User: The target is the chemotaxis protein CheE from Brevundimonas, or possibly one domain of it: MSPRAPSVAFVPRNRLSKILSSLNRKAFAEHVEAAEREVERIAPVLGASIEGDVQALIRLCRQDEADIFAQSREIGWLALKIVESARLARRHELADAAEGVWEMIDALSARGVWHTEALRVHVEALLALTSEAGIDPAQRQVISRELLRMRAAVGAKDS

My starting design is a 64-residue minibinder: MSDLDSPDAIEVLLIALVFALDRTEPLTEDDAEDIAEAILEAYPDDDDARRVARRVLFRARYRR

Computed backbone of the complex, before any changes:
């Protein structure tokens, strides 16, 4: 029995397949195939999309603290778009950094936690990680770990 | 399914599935809640699945 197969598996995977099939009347396997085709279709534009979204996010986060705070929902939305694009592009450290930005935005609504300087550090790390040619894999992992440590220290990590 | 070897494999699959669905017919808040609940029931101790479920709800409520 696999560690990921829960002892209460009587519902989980079958229920998700049932819901997806009822929404679009497709078998779950067909939804998986459609999703794989969609990823292949958008793959050529993922890099440009990521760059554009990162640039927009940087512009928002280089403003004064009050303006950043006022636009926190847009910052969170951009961060989520970058997470999704980066995961699909298999750029995991970039996705981790963008998720960190989103987590800090979410921490405001969930726990009343806001740290502008930690946010700015995450966004600068995003910028650095966007250029794959400039950072080797070991350094990308160090950046990811240090960002996580920072979020934990300021109380923004949800776990 | 067992051969998604990336540490984020469940997350990638779920993102792609939700993305494909949203392109053909935008999810209502009720549909998004059903999907998010089903994800959480399917993978209750998986941080990647939890993050995807929250994103599904955010997409349905925040824009469009």
């Amino acid at each position: 029995m696999s560690p990921r197969a829960p002892s209460v598996a009587f519902v989980p995977r079958n229920r998700l397949s049932k819901i997806l099939s009822s929404l679009n009347r497709k078998a779950f396997a067909e939804h998986v195939e459609a999703a794989e085709r969609e990823v292949e279709r958008i793959a050529p534009v993922l890099g440009a999309s990521i760059e554009g979204d990162v640039q927009a996010l940087i512009r928002l986060c280089r403003q004064d603290e009050a303006d950043i705070f006022a636009q926190s929902r847009e910052i969170g939305w951009l961060a989520l778009k970058i997470v999704e694009s980066a995961r699909l592009a298999r750029r995991h450290e970039l996705a981790d950094a963008a998720e960190g930005v989103w987590e800090m935005i979410d921490a405001l609504s969930a726990r009343g936690v806001w740290h502008t300087e930690a946010l700015r550090v995450h966004v600068e790390a995003l910028l650095a990680l966007t250029s794959e040619a400039g950072i080797d894999p070991a350094q990308r992992q160090v950046i990811s770990r240090e960002l996580l440590r920072m979020r934990a220290a300021v109380g923004a990590k949800d776990s | 399914m067992s051969d998604l070897d990336s540490p984020d494999a469940i997350e990638v699959l779920l993102i792609a599935l939700v993305f494909a669905l949203d392109r053909t017919e935008p999810l209502t808040e009720d549909d998004a809640e059903d999907i998010a609940e089903a994800i959480l029931e399917a993978y209750p101790d998986d941080d990647d699945a939890r993050r995807v479920a929250r994103r599904v709800l955010f997409r349905a409520r925040y824009r469009r």

How does it sit on the target?

Reply: The binder has three helices, but the model cannot place it on CheE with confidence, so none of its residues has a dependable contact. All structures and binding outcomes here are computed, not measured. We compare each design with the reference, the best design so far, beginning with this one.

User: What consequence does E37K+R51H+R55P have for predicted binding? Binder E37 is in helix 2, and both arginines are in helix 3.

Reply: Predicted binding becomes weaker, and the placement remains uncertain. Proline lacks the backbone NH that a helix needs, so it may disrupt helix 3, but the charge changes could matter too. The starting design stays the reference.

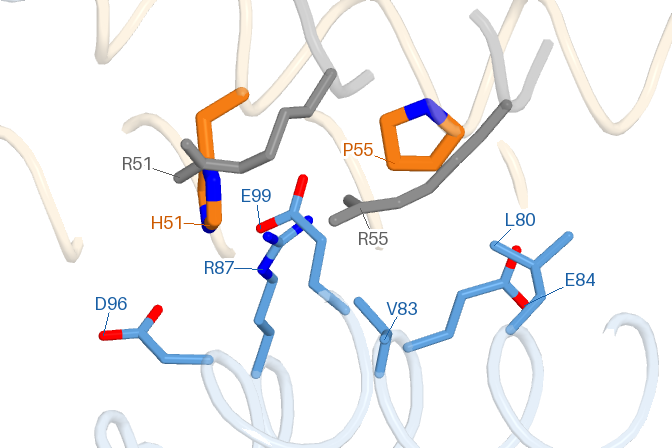
R51H and R55P near target L80, V83 and E99, with old side chains in gray, new ones in orange and target residues in blue. Dashes in these pictures mark polar contacts in a single prediction; the description keeps to bonds found in a majority of the models.

User: Does D3E, in the binder's opening loop, make it stick better?

Reply: No, predicted binding stays roughly where it was. The side chain grows by one carbon and keeps its charge, and the binder still has no clear site.

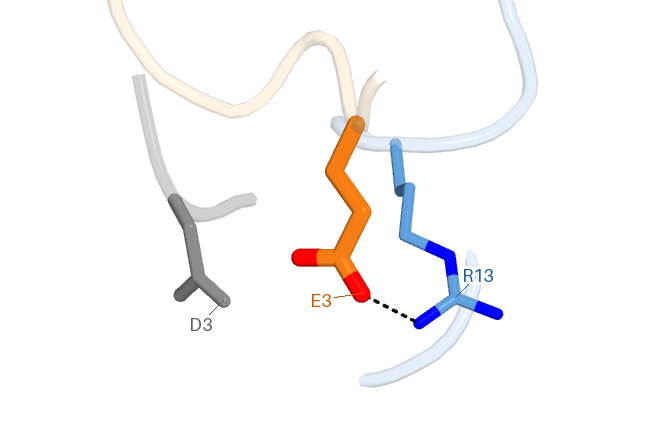
D3E near target R13, with the old binder laid onto the new pose.

User: Is I15A, in helix 1, an upgrade?

Reply: No, more of a predicted sidegrade. Alanine removes most of a branched hydrophobic side chain, but without a reliable pose I cannot tell what that side chain faces.

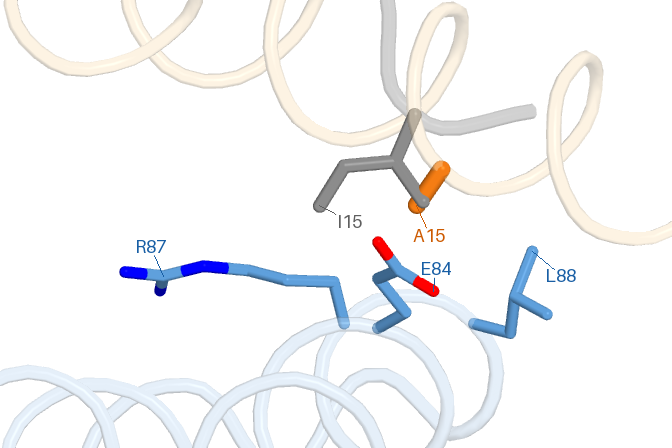
I15A near target E84, R87 and L88.

User: Would L13E+I15Q+L17K, all in helix 1, compromise the binder's hold?

Reply: Unlikely; the predicted hold stays about the same. Three hydrophobic residues turn polar or charged, which is chemically drastic. Neither design docks convincingly, though, so there may be little interface to lose.

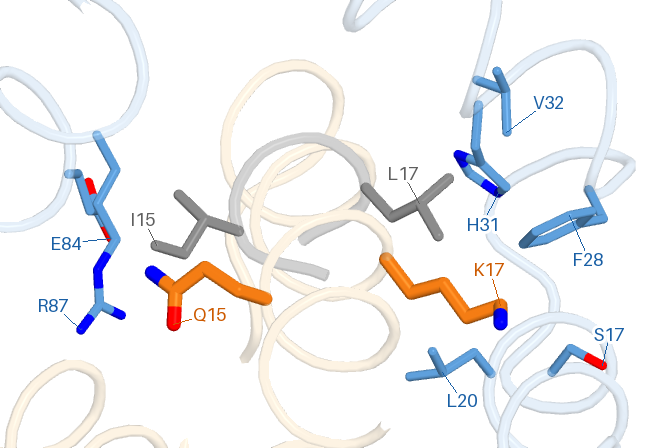
L17K and I15Q near target F28, H31, E84 and R87.

User: E25G+R54Q+R63H changes two loop residues and R54 in helix 3. Good idea or bad idea?

Reply: Bad idea by the prediction; binding drops, so the reference stays. Glycine loosens a loop, and the other mutations remove positive charge. With no settled pose, there are no contacts to explain the drop.

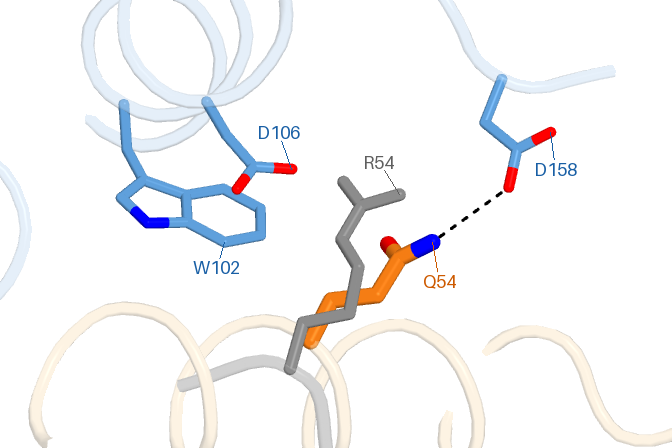
R54Q near target W102, D106 and D158.

User: What happens to affinity with I39F+R55M+R63N, in helix 2, helix 3 and the tail?

Reply: Predicted affinity holds steady, and the placement is unresolved. Methionine suits a helix much better than proline, which might explain why this design fares better than the one with R55P, though their other mutations differ.

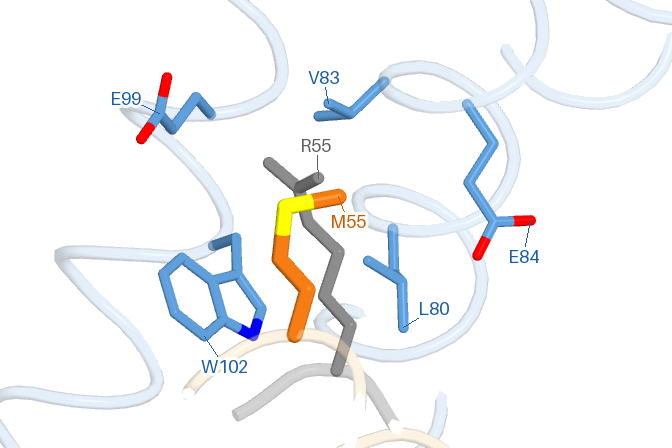
R55M near target L80, V83, E99 and W102.

User: What does V12Y, in helix 1, do to binding?

Reply: Predicted binding is essentially unchanged. Tyrosine offers a large ring and a hydroxyl, but the model finds no definite place for them on CheE.

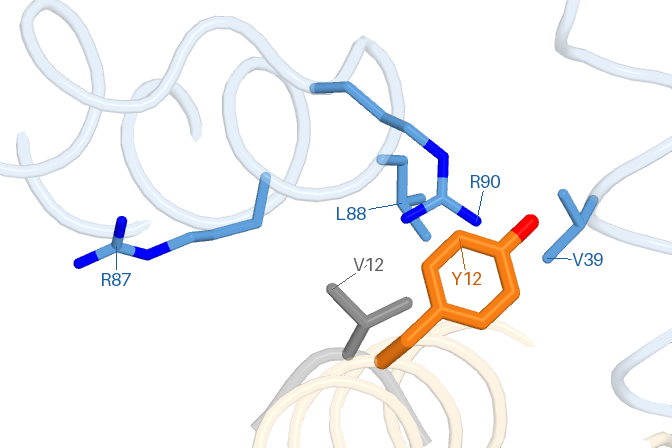
V12Y near target V39, R87 and L88.

User: Does A42I, in helix 2, help the binder stick?

Reply: No, predicted binding stays about level. Extra hydrophobic bulk helps when it fills a matching hollow, and no trustworthy pose shows that here.

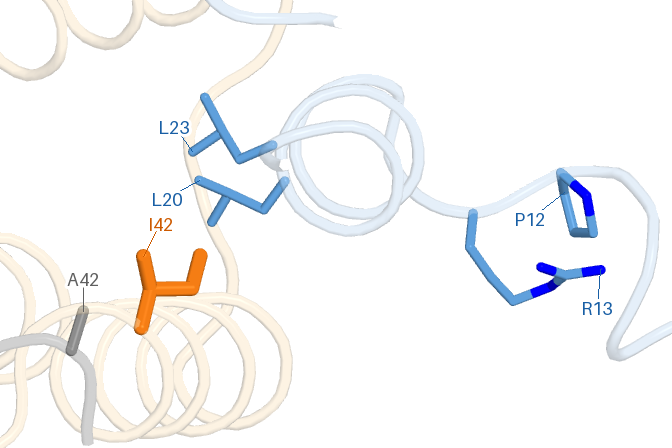
A42I near target P12, R13, L20 and L23.

User: Is M1L+E37R+E41G an upgrade? It changes the first residue and two glutamates in helix 2.

Reply: No, a sidegrade in the prediction. The binder becomes considerably less negative, yet its position on the target stays uncertain.

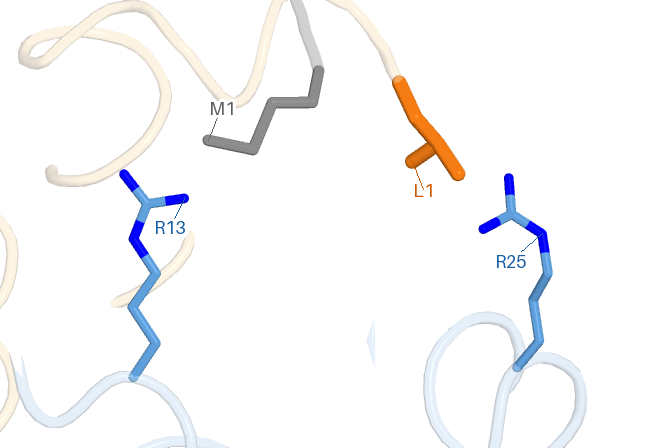
M1L near target R13 and R25.

User: Would D8E+Y62H, in helices 1 and 3, compromise the hold?

Reply: Unlikely; the modelled hold barely moves. One mutation lengthens an acid and the other substitutes a smaller, more polar ring, with no clear docking as a result.

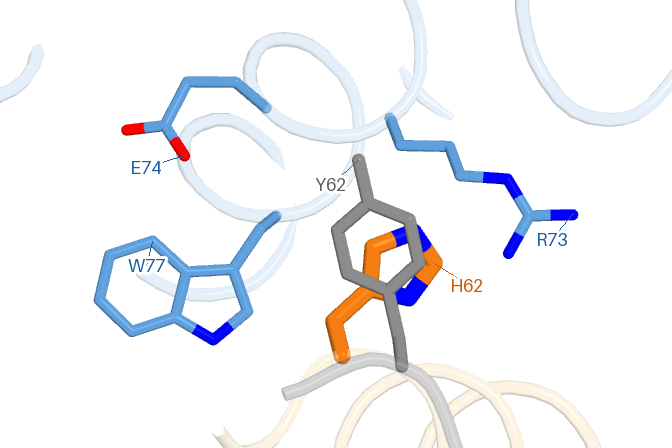
Y62H near target R73, E74 and W77.

User: E41L alone, in helix 2: good idea or bad idea?

Reply: Neither, really. Predicted binding holds steady. Leucine trades a charge for a helix-friendly hydrophobic group, but I cannot assign it a partner.

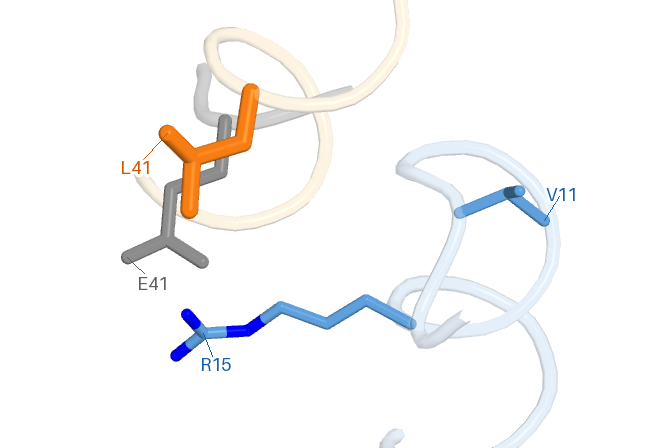
E41L near target V11 and R15.

User: What happens to affinity with F58V, in helix 3?

Reply: Predicted affinity stays much the same. An aromatic ring gives way to a small branched side chain in a binder that still lacks a definite site.

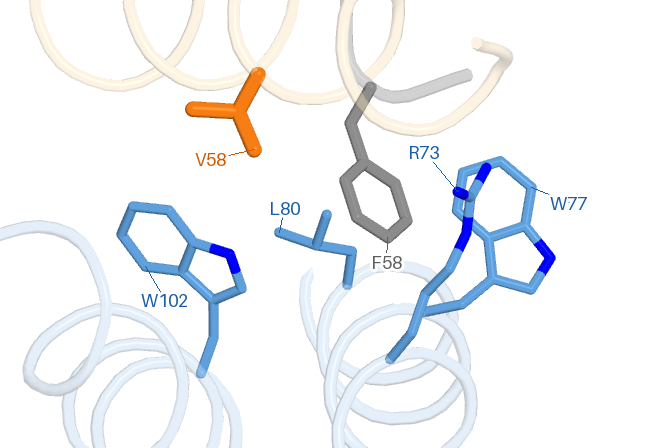
F58V near target W77, L80 and W102.

User: What consequence does D8E+Y62H+R63N have, adding a tail mutation to the earlier pair?

Reply: Practically none for predicted binding. Removing the tail's charge at this position leaves the pose in doubt, and the starting design remains the reference.

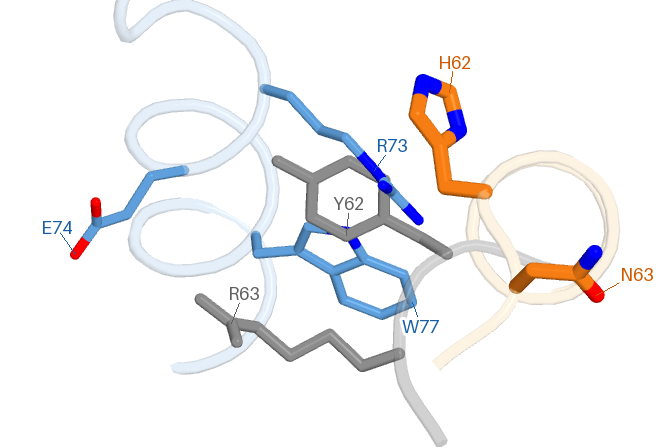
Y62H and R63N near target R73, E74 and W77.

User: Does M1L+D8E make it stick better? Neither old residue has an assignable contact.

Reply: Yes, it improves predicted binding and becomes the reference. The binder now has a credible pose, in which its L1 rests against target E36 and its E8 makes no lasting contact with CheE.

Those contacts explain little. Glutamate favors a helix more than aspartate does, so it might steady helix 1. However, both mutations have appeared in other combinations without a gain, and neither can take the credit alone.

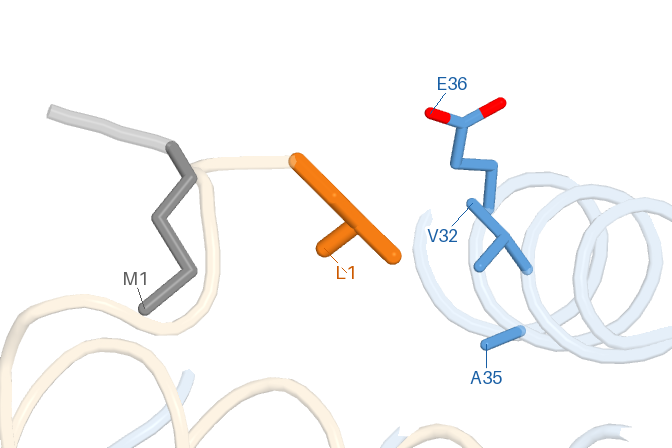
M1L near target V32, A35 and E36, with the old binder laid onto the new pose.

User: Is F58W an upgrade? In the reference, binder F58 lies against target G76, W77, L80 and W102.

Reply: Yes, a large predicted upgrade, and it is carried forward. Binder W58 keeps target G76, W77 and W102, gives up L80 in this pose and reaches D106.

Glycine has no side chain, so target G76 probably leaves a hollow near the two tryptophans. The larger indole ring may fill it more completely, while offering a polar NH near the acidic D106. The neutral result for F58V comes from a binder with no clear pose, which may never have used this hollow.

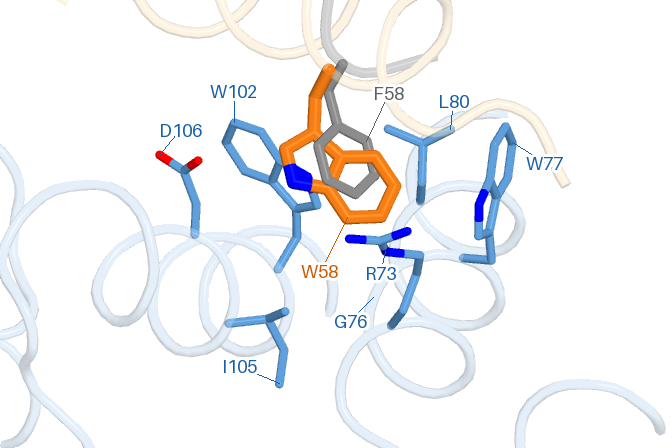
F58W among target G76, W77, L80, W102 and D106.

User: Would E11Y compromise the hold? Binder E11, in helix 1, lies against target R87 and forms a salt bridge with it.

Reply: Yes, the predicted hold is far weaker, so we keep E11. The tyrosine only grazes target E84, and the binder shifts. Binder L1, I15 and F19 lose their contacts with target V32, R87 and E38, respectively.

In the shifted pose, binder L14 meets target L16, while binder W58 touches target R73 and hydrogen-bonds to D106, but these gains do not compensate. The likely lesson is that the charge pair holds helix 1 in register, which a bulky neutral ring cannot do.

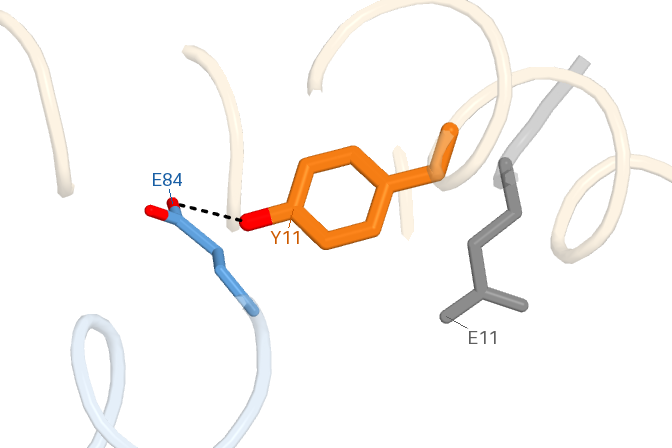
E11Y near target E84, with the old binder laid onto the new pose.

User: L27V+A49L+Y62H: good idea or bad idea? Binder L27, in a loop, touches target L23, and A49, in helix 3, has no regular target contact. Binder Y62 leans on target R73 and has a hydrogen bond involving the backbone with target W77.

Reply: Bad idea by the prediction; binding drops sharply, and the reference stays. Binder V27 no longer reaches target L23, L49 remains off the interface, and H62 keeps the tyrosine's contacts. Elsewhere, binder I35 loses target L16 and binder L1 loses target V32.

Shortening the loop leucine may loosen the hydrophobic patch around target L16 and L23. The larger residue at binder position 49 could also disturb the binder's own packing. This design cannot separate those effects from any cost of the histidine.

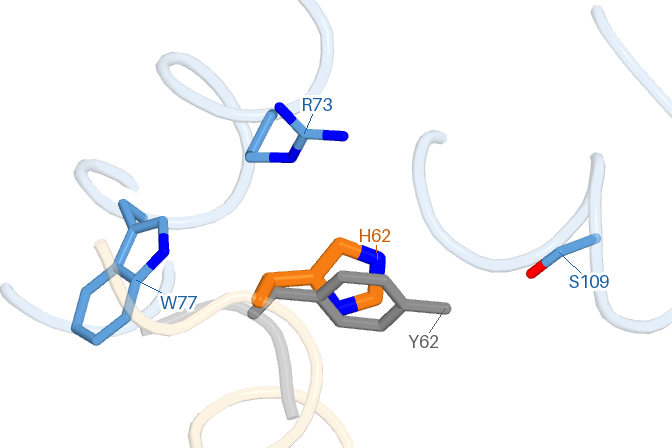
Y62H near target R73, W77 and S109.

User: What happens to affinity with R54L+W58Y? Binder R54 forms salt bridges with target D106 and D158 and also lies against D158. Binder W58 sits on target G76, W77, W102 and D106.

Reply: Predicted affinity falls steeply, and the model can no longer place the binder reliably. We keep the reference.

Leucine cannot pair with the aspartates, and tyrosine offers less ring surface than tryptophan. The two positions are a helical turn apart, so changing both probably undermines one shared anchor. The earlier design containing R54Q also has weaker predicted binding, but neither design isolates the arginine.

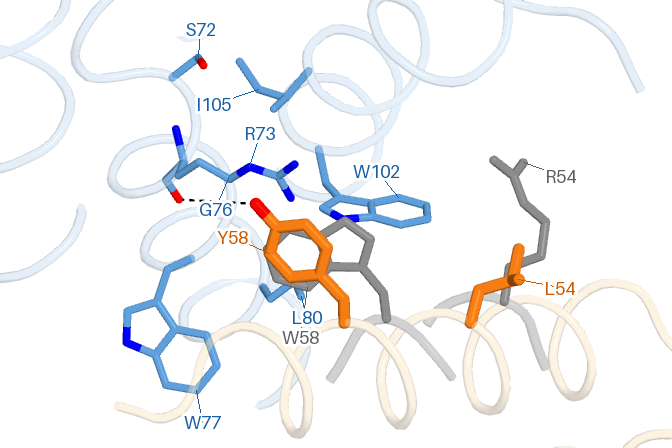
W58Y and R54L near target G76, W77, L80 and W102.

User: What consequence does D3E+L13F+D34A have? Binder D3 makes no consistent target contact, L13 in helix 1 touches target F28, and D34 in helix 2 touches target I19.

Reply: Predicted binding becomes stronger, and this design becomes the reference. Binder F13 keeps target F28 and extends across L20, H31, V32 and A35. Binder E3 brushes target R4, A34 lightly touches target R15 and I19, and L1 loses target V32.

The phenylalanine plausibly covers this largely hydrophobic patch better than leucine does. Alanine also favors the helix and removes a charge beside target I19. Since the mutations arrive together, their individual shares are unknown.

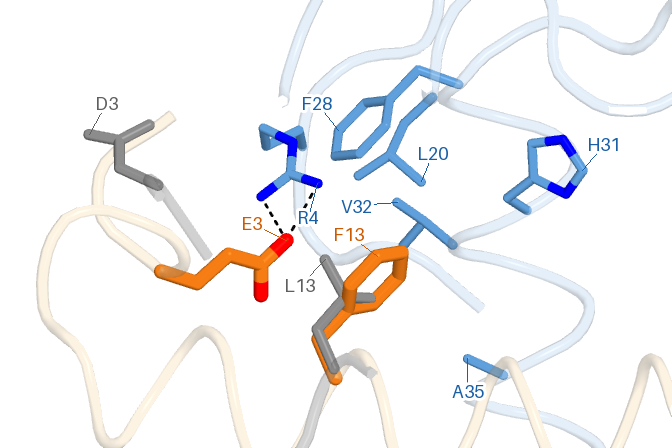
L13F and D3E near target R4, L20, F28, H31, V32 and A35.

User: Which design is best overall?

Reply: That last one, which carries M1L+D3E+D8E+L13F+D34A+F58W. Its predicted binding is far better than that of the starting design, and its modelled interface is confident.

The final sequence is: LSELDSPEAIEVFLIALVFALDRTEPLTEDDAEAIAEAILEAYPDDDDARRVARRVLWRARYRR

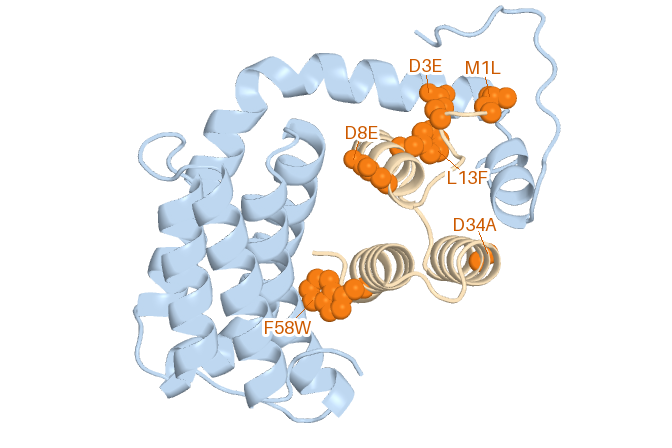
The whole final complex, with the target in pale blue, the binder in pale orange and side chains that differ from the start as orange spheres.

User: So what does this target want from a binder?

Reply: The predictions favor hydrophobic anchors bordered by matched charges. The clearest anchor is a tryptophan at binder position 58, which in the final pose sits among target G76, W77, L80, W102 and D106. Around it, helix 3 supplies arginines for the target's acids: binder R54 pairs with D106 and D158, R51 and R55 with E99, and R59 with E84.

On helix 1, the predictions favor an acid at position 11 for target R87, and the best design has an aromatic at position 13 for the patch around target F28. Binder I15 and F19 cover target L88, while binder R23 pairs with target E38. Binder L27 and I35 provide hydrophobic contact with target L23 and L16, and binder E37 and E41 pair with target R15. Many of these supporting roles are read from the pose and not tested singly.

The predictions argue against tyrosine at position 11, against removing R54 while shrinking W58, and against the combinations that shorten L27 or put proline in helix 3. They also suggest caution with neutral results from a poorly placed binder: positions 13, 15 and 58 all seem indifferent at first, yet all lie in the final modelled interface.